User: What surface of the target, a DUF2294 family protein from a Solirubrobacterales bacterium, does this nanobody cover?

Target: MSVQSGGTAGEAAAAEPREDVARSELQELAAAMVRFYKDAFGRGPTRARAYYVGSDTVIVLLEHSLTVAESNLAVLGEHQRLRDARVFFHYAVEGEMRSLVERVLGRRTVAFVSGIDTRQDLAAEIFTLAPEPDRGGRPR

Starting nanobody: QVQLVESGGGLVQAGGSLRLSCAASGSIFSSYFMGWYRQAPGKQRELVAAILRNGITAYADSVKGRFTLSRDNAKNTVYLQMNSLKPEDTAVYYCNVLDEGEYWGQGTQVTVSS

Folding the sequences together gives this model.
């Protein structure tokens, strides 16, 4: 008995208009988050990537967002203090980040989780999203 | 170089108020981080309140609603208004600036008596 591959007419090609909207929204979200980081912290990440996860989660990864002074603290091994300070600020600006996500994606946010790996200089902003009762064009 | 001078500490009864000041010797209003840490005897220094480059303020949960941080760019000074003080707020308070380098004030003692 062979494994039936995804030869159904309903594969990714049938959903391309929705994928274009999702890809555009994610690109806009990543760009907006870079600008927000630069405004808030004085330096924007050099690279940002945004992803939907399932039907109710979006993740934004932000690379190389530490300022010169913060990078110096990391070189000195002050990782715990730096991590605590950054997370302190990420949660202080939670409202602004939620508003940004809600404006770009057109969905309400529910949960927010934020963190940073100070050794790799990688921040993560994670949002869960309310169910979408009346809007199409997002991945499901 | 940047020098930071704290003032405004002292002895106050529980429920009272104090206003701490941190004046910088140079222009640091574009700094990423200007804030206050505190250190009680036998404890690690902890972040209490800070102001970001874009003017957003952040507070530790233990002081939210009681402490207010503000900045006077003309005086190159950051203020920490501390209301409804509790004995648990007793500590040495340090001004901290993170810019090209890291700078600390020498600290000002706050003592809240019951």
């Amino acid at each position: 008995m062979s494994v039936q591959s995804g030869g159904t007419a309903g594969e990714a090609a049938a959903a391309e208009p929705r994928e274009d909207v999702a890809r555009s929204e994610l690109q806009e979200l990543a760009a907006a988050m870079v600008r927000f980081y630069k405004d808030a912290f004085g330096r924007g990440p050099t690279r940002a990537r945004a992803y939907y996860v399932g039907s109710d989660t979006v993740i934004v990864l932000l690379e190389h967002s530490l300022t010169v002074a913060e990078s110096n603290l990391a070189v000195l091994g002050e990782h715990q203090r730096l991590r605590d300070a950054r997370v302190f600020f990420h949660y202080a600006v939670e409202g602004e980040m939620r508003s940004l996500v809600e404006r770009v994606l057109g969905r309400r946010t529910v949960a927010f989780v934020s963190g940073i790996d100070t050794r790799q200089d990688l921040a993560a902003e994670i949002f869960t999203l309310a169910p979408e009762p009346d809007r199409g064009g997002r991945p499901r | 170089q940047v020098q930071l001078v704290e003032s405004g500490g002292g002895l106050v009864q529980a429920g009272g108020s104090l206003r701490l000041s941190c004046a910088a010797s140079g222009s640091i209003f574009s700094s990423y981080f200007m804030g206050w840490y505190r250190q009680a005897p036998g404890k690690q220094r902890e972040l209490v309140a800070a102001i970001l480059r874009n003017g957003i303020t952040a507070y530790a949960d233990s002081v939210k609603g009681r402490f207010t941080l503000s900045r006077d760019n003309a005086k190159n000074t950051v203020y920490l208004q501390m209301n409804s003080l509790k004995p648990e707020d007793t500590a040495v308070y340090y001004c901290n600036v993170l810019d090209e380098g890291e700078y600390w004030g020498q600290g000002t003692q706050v003592t809240v008596s019951s």

Expert: A mostly helical patch, where the target's Phe41, Phe88 and Phe89 lie near charged residues such as Glu70, Arg81 and Glu96. All structures and binding outcomes here are computed predictions, not measurements. Numbering runs sequentially along each chain, without an antibody scheme.

User: What does glycine in place of the binder's Ala58 do to binding?

Expert: It strengthens predicted binding, and this mutant becomes the baseline. In CDR2, alanine rests against the target's Phe88 and Phe89, while glycine only grazes Phe88 and Ala92. Contact is lost, so any benefit may come from backbone freedom.

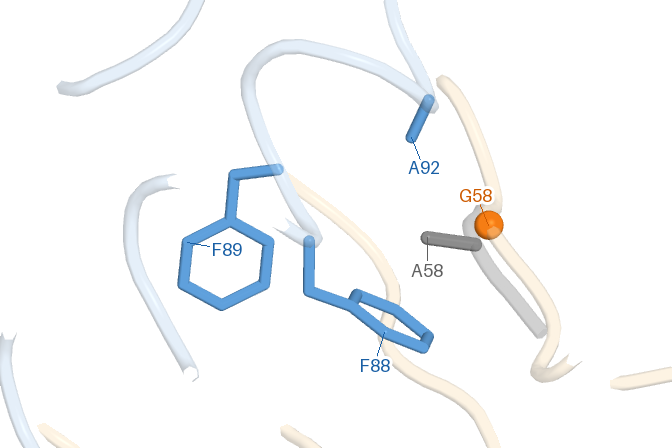
Glycine in place of Ala58 near the target's Phe88, Phe89 and Ala92, with old side chains gray, new ones orange and target residues blue. Here and below, any dashes link polar atoms that lie close in one sampled model; the text counts only contacts that most of the models share.

User: Do histidine in place of Tyr32 and lysine in place of Tyr59 impair binding?

Expert: Yes, predicted binding is impaired, so the baseline stays. In CDR1, histidine gains contact with the target's Phe41 and Thr67, while position 59 still skims Phe88. The binder's Arg53 loses its backbone hydrogen bond to the target's Ala40, which may outweigh that gain.

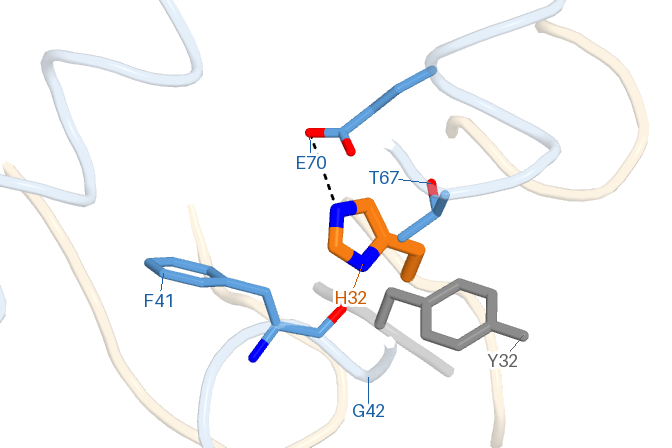
Histidine in place of Tyr32, with the target's Phe41, Gly42, Thr67 and Glu70.

User: Would asparagine in place of Arg53, isoleucine in place of Thr57 and phenylalanine in place of Glu102 make the binder better?

Expert: Probably not; it looks far worse. In CDR3, phenylalanine keeps glutamate's contact with the target's Leu73 but cannot form its salt bridge to Arg81. Position 53 loses its backbone bond to Ala40, and position 57 its faint touch on Ala92. Either lost polar link could matter.

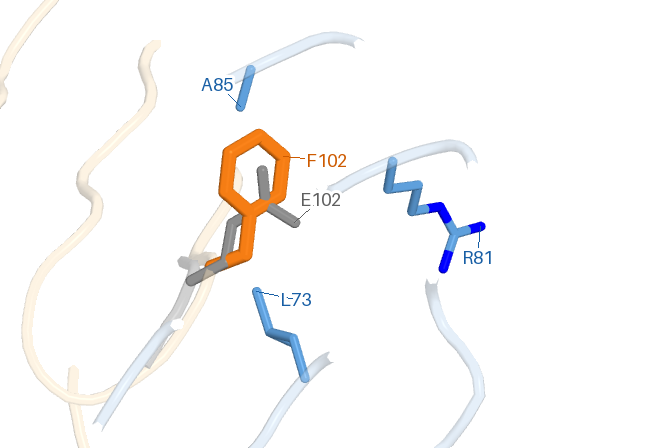
Phenylalanine in place of Glu102 near the target's Leu73, Arg81 and Ala85, with the old binder laid onto the new pose.

User: Do lysine in place of Ser30, serine in place of Ile56 and methionine in place of Asp99 compromise recognition?

Expert: No, predicted recognition improves, and all three enter the baseline. Ile56 lies against the target's Val93 and Glu96, whereas serine hydrogen-bonds to Glu96, as the binder's Asn54 now does too. Position 30 stays off the target and 99 still brushes Ala69. Polar partners plausibly suit that carboxylate, though serine's effect is not isolated.

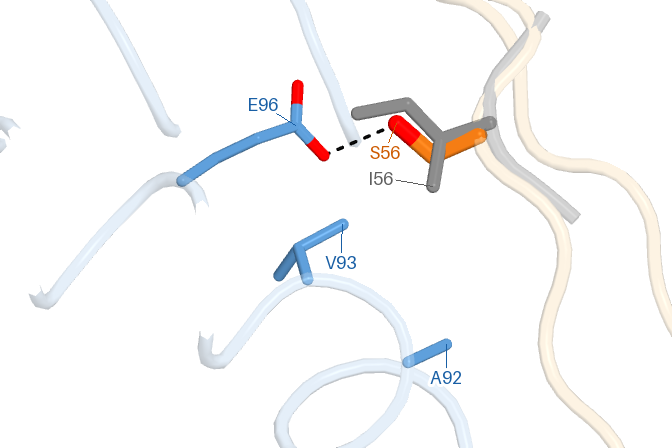
Serine in place of Ile56, with the target's Ala92, Val93 and Glu96.

User: Is this binder improved by lysine in place of Leu52, phenylalanine in place of Tyr59 and lysine in place of Leu98?

Expert: It appears not; predicted binding worsens sharply, with no reliable placement on the target. In the baseline, Leu52 nestles against the target's Phe41 and Phe89, Leu98 meets Ala69 and Glu70, and Tyr59 skims Phe88. Burying a charge between aromatic rings may be costly.

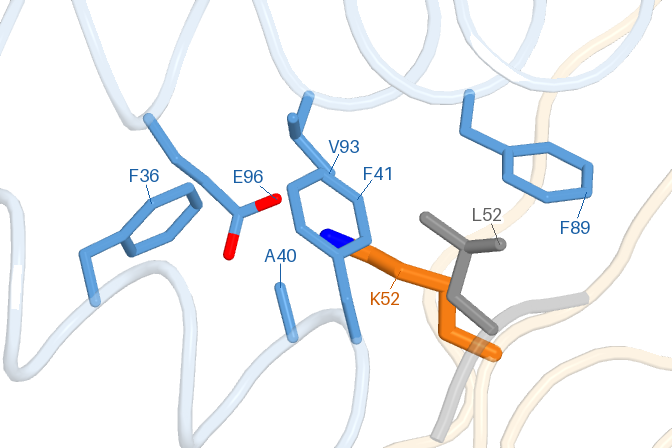
Lysine in place of Leu52, laid onto the earlier pose, near the target's Ala40, Phe41 and Phe89.

User: What do phenylalanine in place of Leu52 and aspartate in place of Glu102 do to binding?

Expert: They greatly weaken predicted binding, leaving the docking uncertain. Both conserve chemistry but alter shape. A ring may crowd the target's Phe41 and Phe89, and the shorter acid may fall short of Arg81.

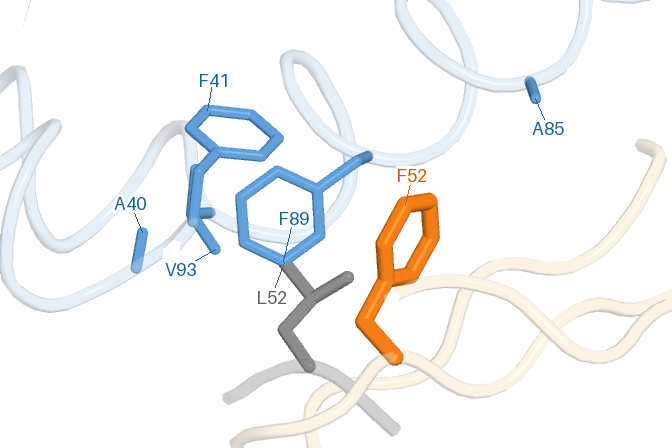
Phenylalanine in place of Leu52, with the target's Ala40, Phe41 and Phe89.

User: Do glutamate in place of Leu52, lysine in place of Gly58 and leucine in place of Met99 impair binding?

Expert: Yes, severely in the prediction, which finds no convincing arrangement. Glutamate puts charge into leucine's hydrophobic site, and lysine adds bulk near the target's Phe88, while Met99 has only a glancing contact with Ala69 to lose. Leu52 looks important, although each replacement comes with other mutations.

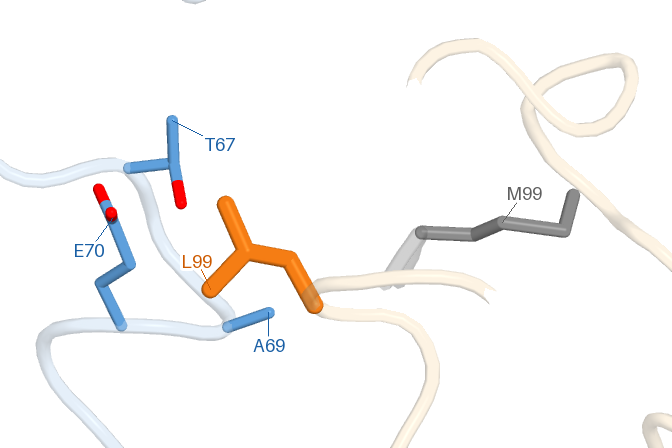
Leucine in place of Met99, laid onto the earlier pose, near the target's Thr67, Ala69 and Glu70.

User: Would arginine in place of Phe33, threonine in place of Ser56 and isoleucine in place of Leu98 make the binder better?

Expert: Probably not; it looks much worse, and the modeled complex is unreliable. The mutations disturb Phe33's contact with the target's Phe89, the serine bonded to Glu96, and the leucine beside Ala69 and Glu70. Any of them could be responsible.

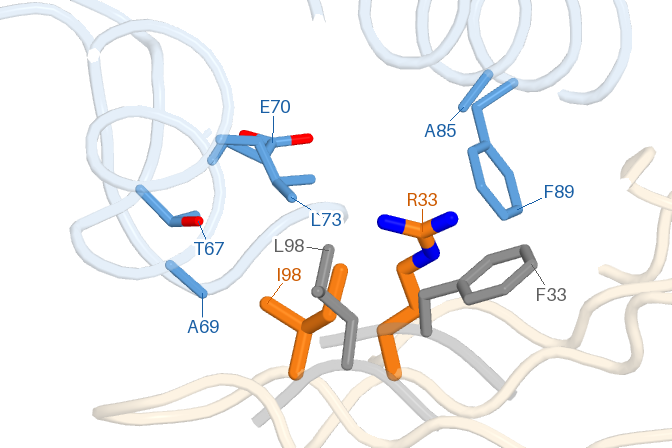
Arginine in place of Phe33 and isoleucine in place of Leu98, near the target's Ala69, Glu70 and Phe89.

User: Do arginine in place of Gly101 and leucine in place of Glu102 compromise recognition?

Expert: Yes, predicted recognition is badly compromised, with no dependable binding position. Leucine cannot keep the salt bridge to the target's Arg81. Arginine, replacing a glycine that grazes Ala69, adds positive charge that Arg81 may repel.

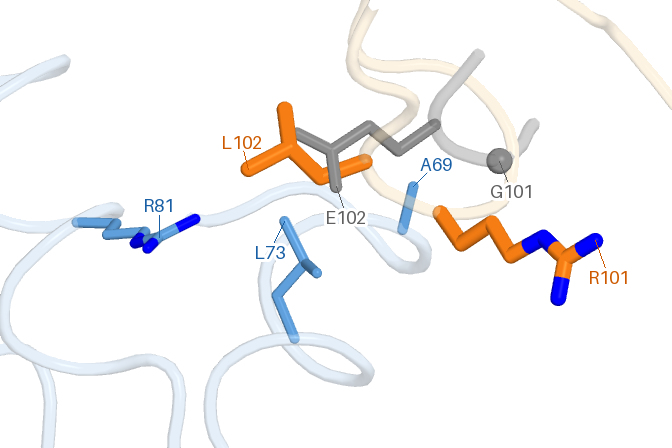
Arginine in place of Gly101 and leucine in place of Glu102, with the target's Ala69, Leu73 and Arg81.

User: Is this binder improved by isoleucine in place of Leu98 alone?

Expert: It appears not; predicted binding worsens greatly. Leucine lies against the target's Ala69 and Glu70, but isoleucine hardly reaches Ala69. The two are equal in size, so branching next to the backbone probably spoils the fit.

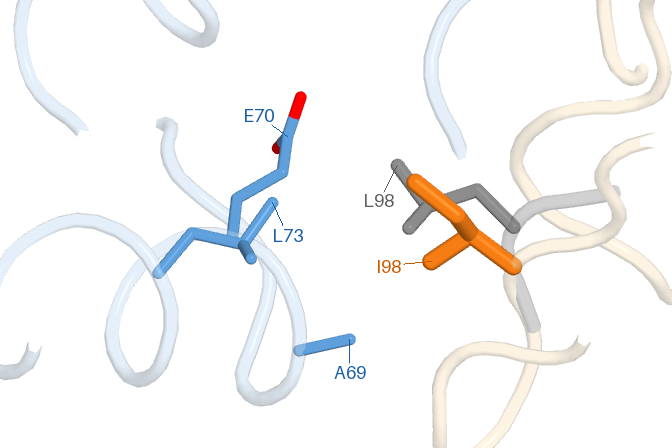
Isoleucine in place of Leu98, with the target's Ala69, Glu70 and Leu73.

User: What does asparagine in place of Tyr32 do to binding?

Expert: It strengthens predicted binding and joins the baseline. Tyrosine leans on the target's Gly42 and Thr67, while asparagine meets Phe41. The binder's Asn54 gains a backbone hydrogen bond to the target's Asp39, and Glu102 gains contact with Leu73. Removing the ring may let the loops settle closer.

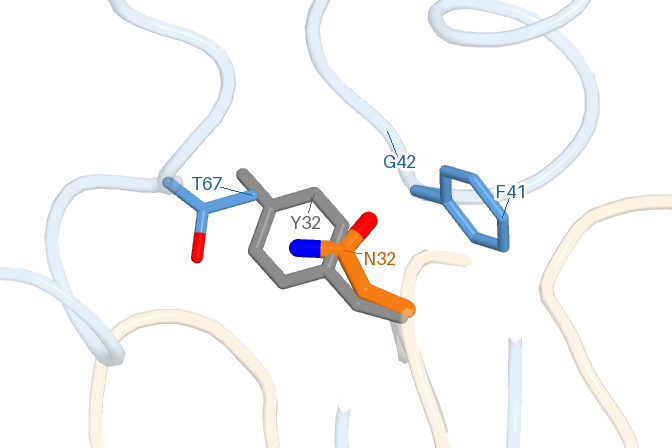
Asparagine in place of Tyr32, with the target's Phe41, Gly42 and Thr67.

User: Do tryptophan in place of Phe33, arginine in place of Ser56 and tyrosine in place of Leu98 impair binding?

Expert: Yes, predicted binding is heavily impaired, despite new contacts. Arginine forms a salt bridge with the target's Glu96, tyrosine spreads over Ala69, Glu70 and Leu73, and tryptophan trades Phe41 for Ala85. The binder's Asn54 loses its backbone bond to the target's Asp39, so the extra bulk may displace CDR2.

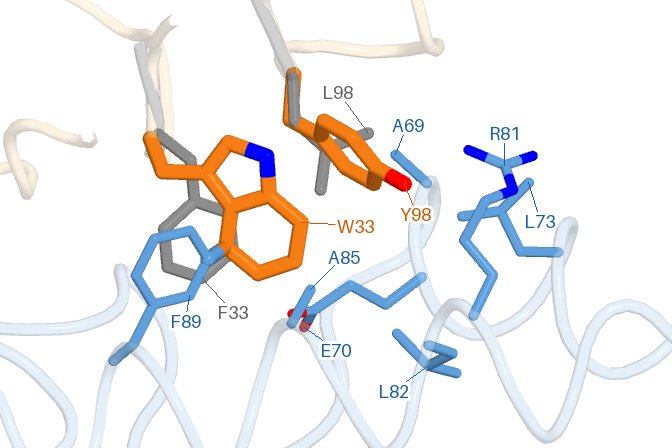
Tryptophan in place of Phe33 and tyrosine in place of Leu98, near the target's Glu70, Leu73, Ala85 and Phe89.

User: Would methionine in place of Phe33 and valine in place of Ala50 make the binder better?

Expert: Probably not; it looks far worse. Valine keeps alanine's contacts with the target's Phe88 and Phe89, but methionine retains only Phe89, giving up Phe41 and Glu70. The binder's Asn32 also leaves Phe41, and Asn54 loses its bond to Glu96. Uncovering Phe41 may be part of the cost.

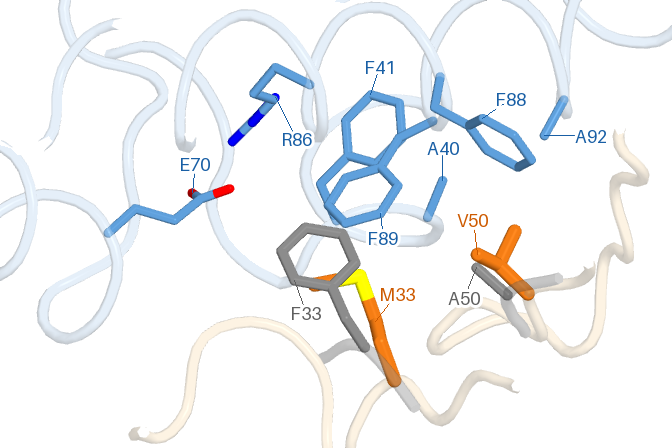
Methionine in place of Phe33 and valine in place of Ala50, near the target's Phe41, Glu70, Phe88 and Phe89.

User: Do isoleucine in place of Tyr59, alanine in place of Glu100 and phenylalanine in place of Gly101 compromise recognition?

Expert: Yes, predicted recognition suffers greatly, and no trustworthy complex emerges. The original residues only skim the target, Tyr59 at Phe88 and the others at Ala69, so contacts explain little. CDR3 may need glycine's flexibility.

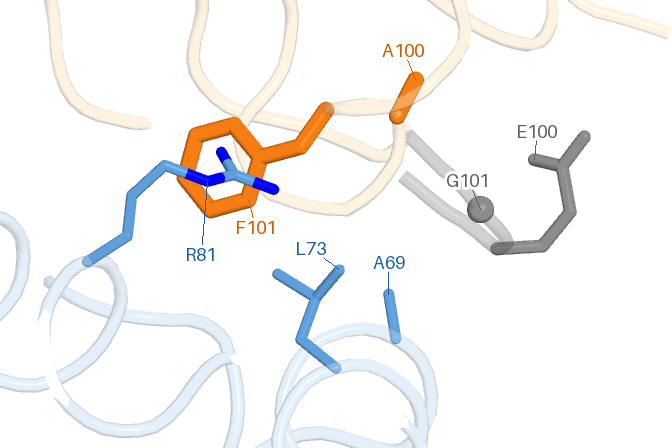
Alanine in place of Glu100 and phenylalanine in place of Gly101, laid onto the earlier pose, near the target's Ala69, Leu73 and Arg81.

User: Is this binder improved by isoleucine in place of Phe33?

Expert: It appears not; predicted binding worsens markedly. Isoleucine holds the target's Phe89 but loses Phe41 and Glu70. The binder's Asn32 also leaves Phe41, and Asn54 loses its backbone bond to Asp39. In this setting, the smaller side chain seems unable to span both rings.

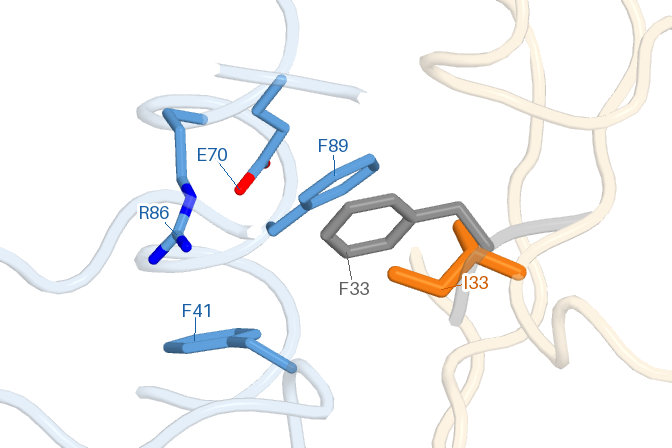
Isoleucine in place of Phe33, with the target's Phe41, Glu70, Arg86 and Phe89.

User: What do isoleucine in place of Phe29 and isoleucine in place of Phe33 do together?

Expert: They strengthen predicted binding, and both enter the baseline. Ile33 lacks phenylalanine's contact with the target's Glu70 but now reaches both Phe41 and Phe89. The binder's Leu98 gains Phe89, though Asn32 leaves Phe41. Position 29 makes no lasting target contact either way, yet it alone separates this mutant from the previous one, so it probably reshapes CDR1.

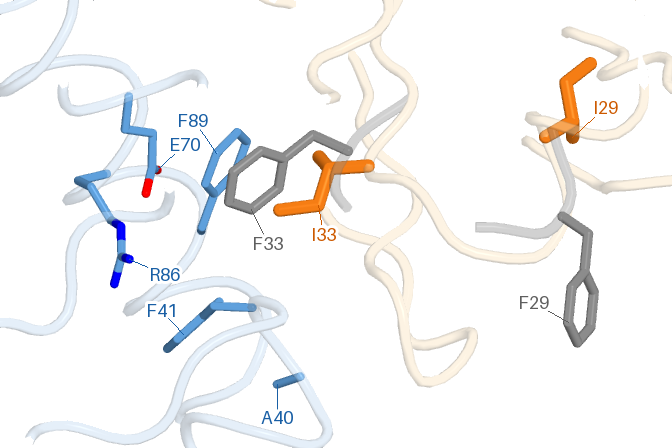
Isoleucines in place of Phe29 and Phe33, with the target's Phe41, Glu70 and Phe89.

User: Which design comes out best?

Expert: That last mutant, which has a confidently modeled interface and is predicted to bind far better than the start. It carries Ile29, Lys30, Asn32, Ile33, Ser56, Gly58 and Met99.

Final nanobody: QVQLVESGGGLVQAGGSLRLSCAASGSIIKSNIMGWYRQAPGKQRELVAAILRNGSTGYADSVKGRFTLSRDNAKNTVYLQMNSLKPEDTAVYYCNVLMEGEYWGQGTQVTVSS

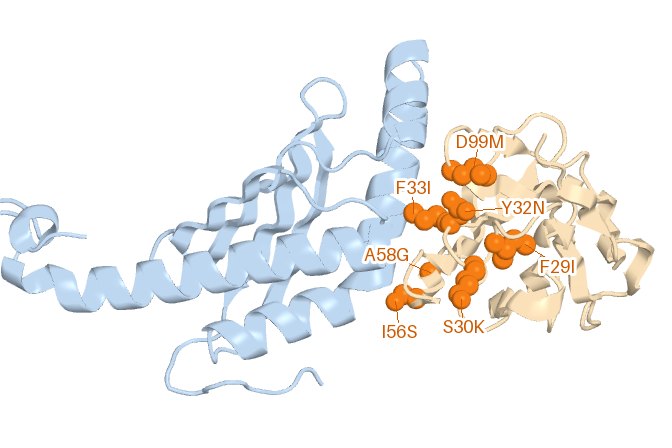
The final complex, target pale blue and binder pale orange, with side chains that differ from the start as orange spheres.

User: What does this target want from a binder?

Expert: The predictions favor closely fitted hydrophobic side chains over its Phe41, Phe88 and Phe89, supplied by the binder's Ile33, Leu47, Ala50, Leu52 and Leu98. Isoleucine at 33 is favored only alongside Ile29, and glycine is preferred to alanine at 58.

Around that core, they favor polar links. The binder's Arg53 and Asn54 make backbone bonds to the target's Ala40 and Asp39, Asn54 and Ser56 bond to its Glu96, and Glu102 pairs with its Arg81.

They disfavor isoleucine at 98 and, less certainly because other mutations accompany them, charge or extra bulk at 33, 52 and 98, replacing Gly101, and shortening or neutralizing Glu102.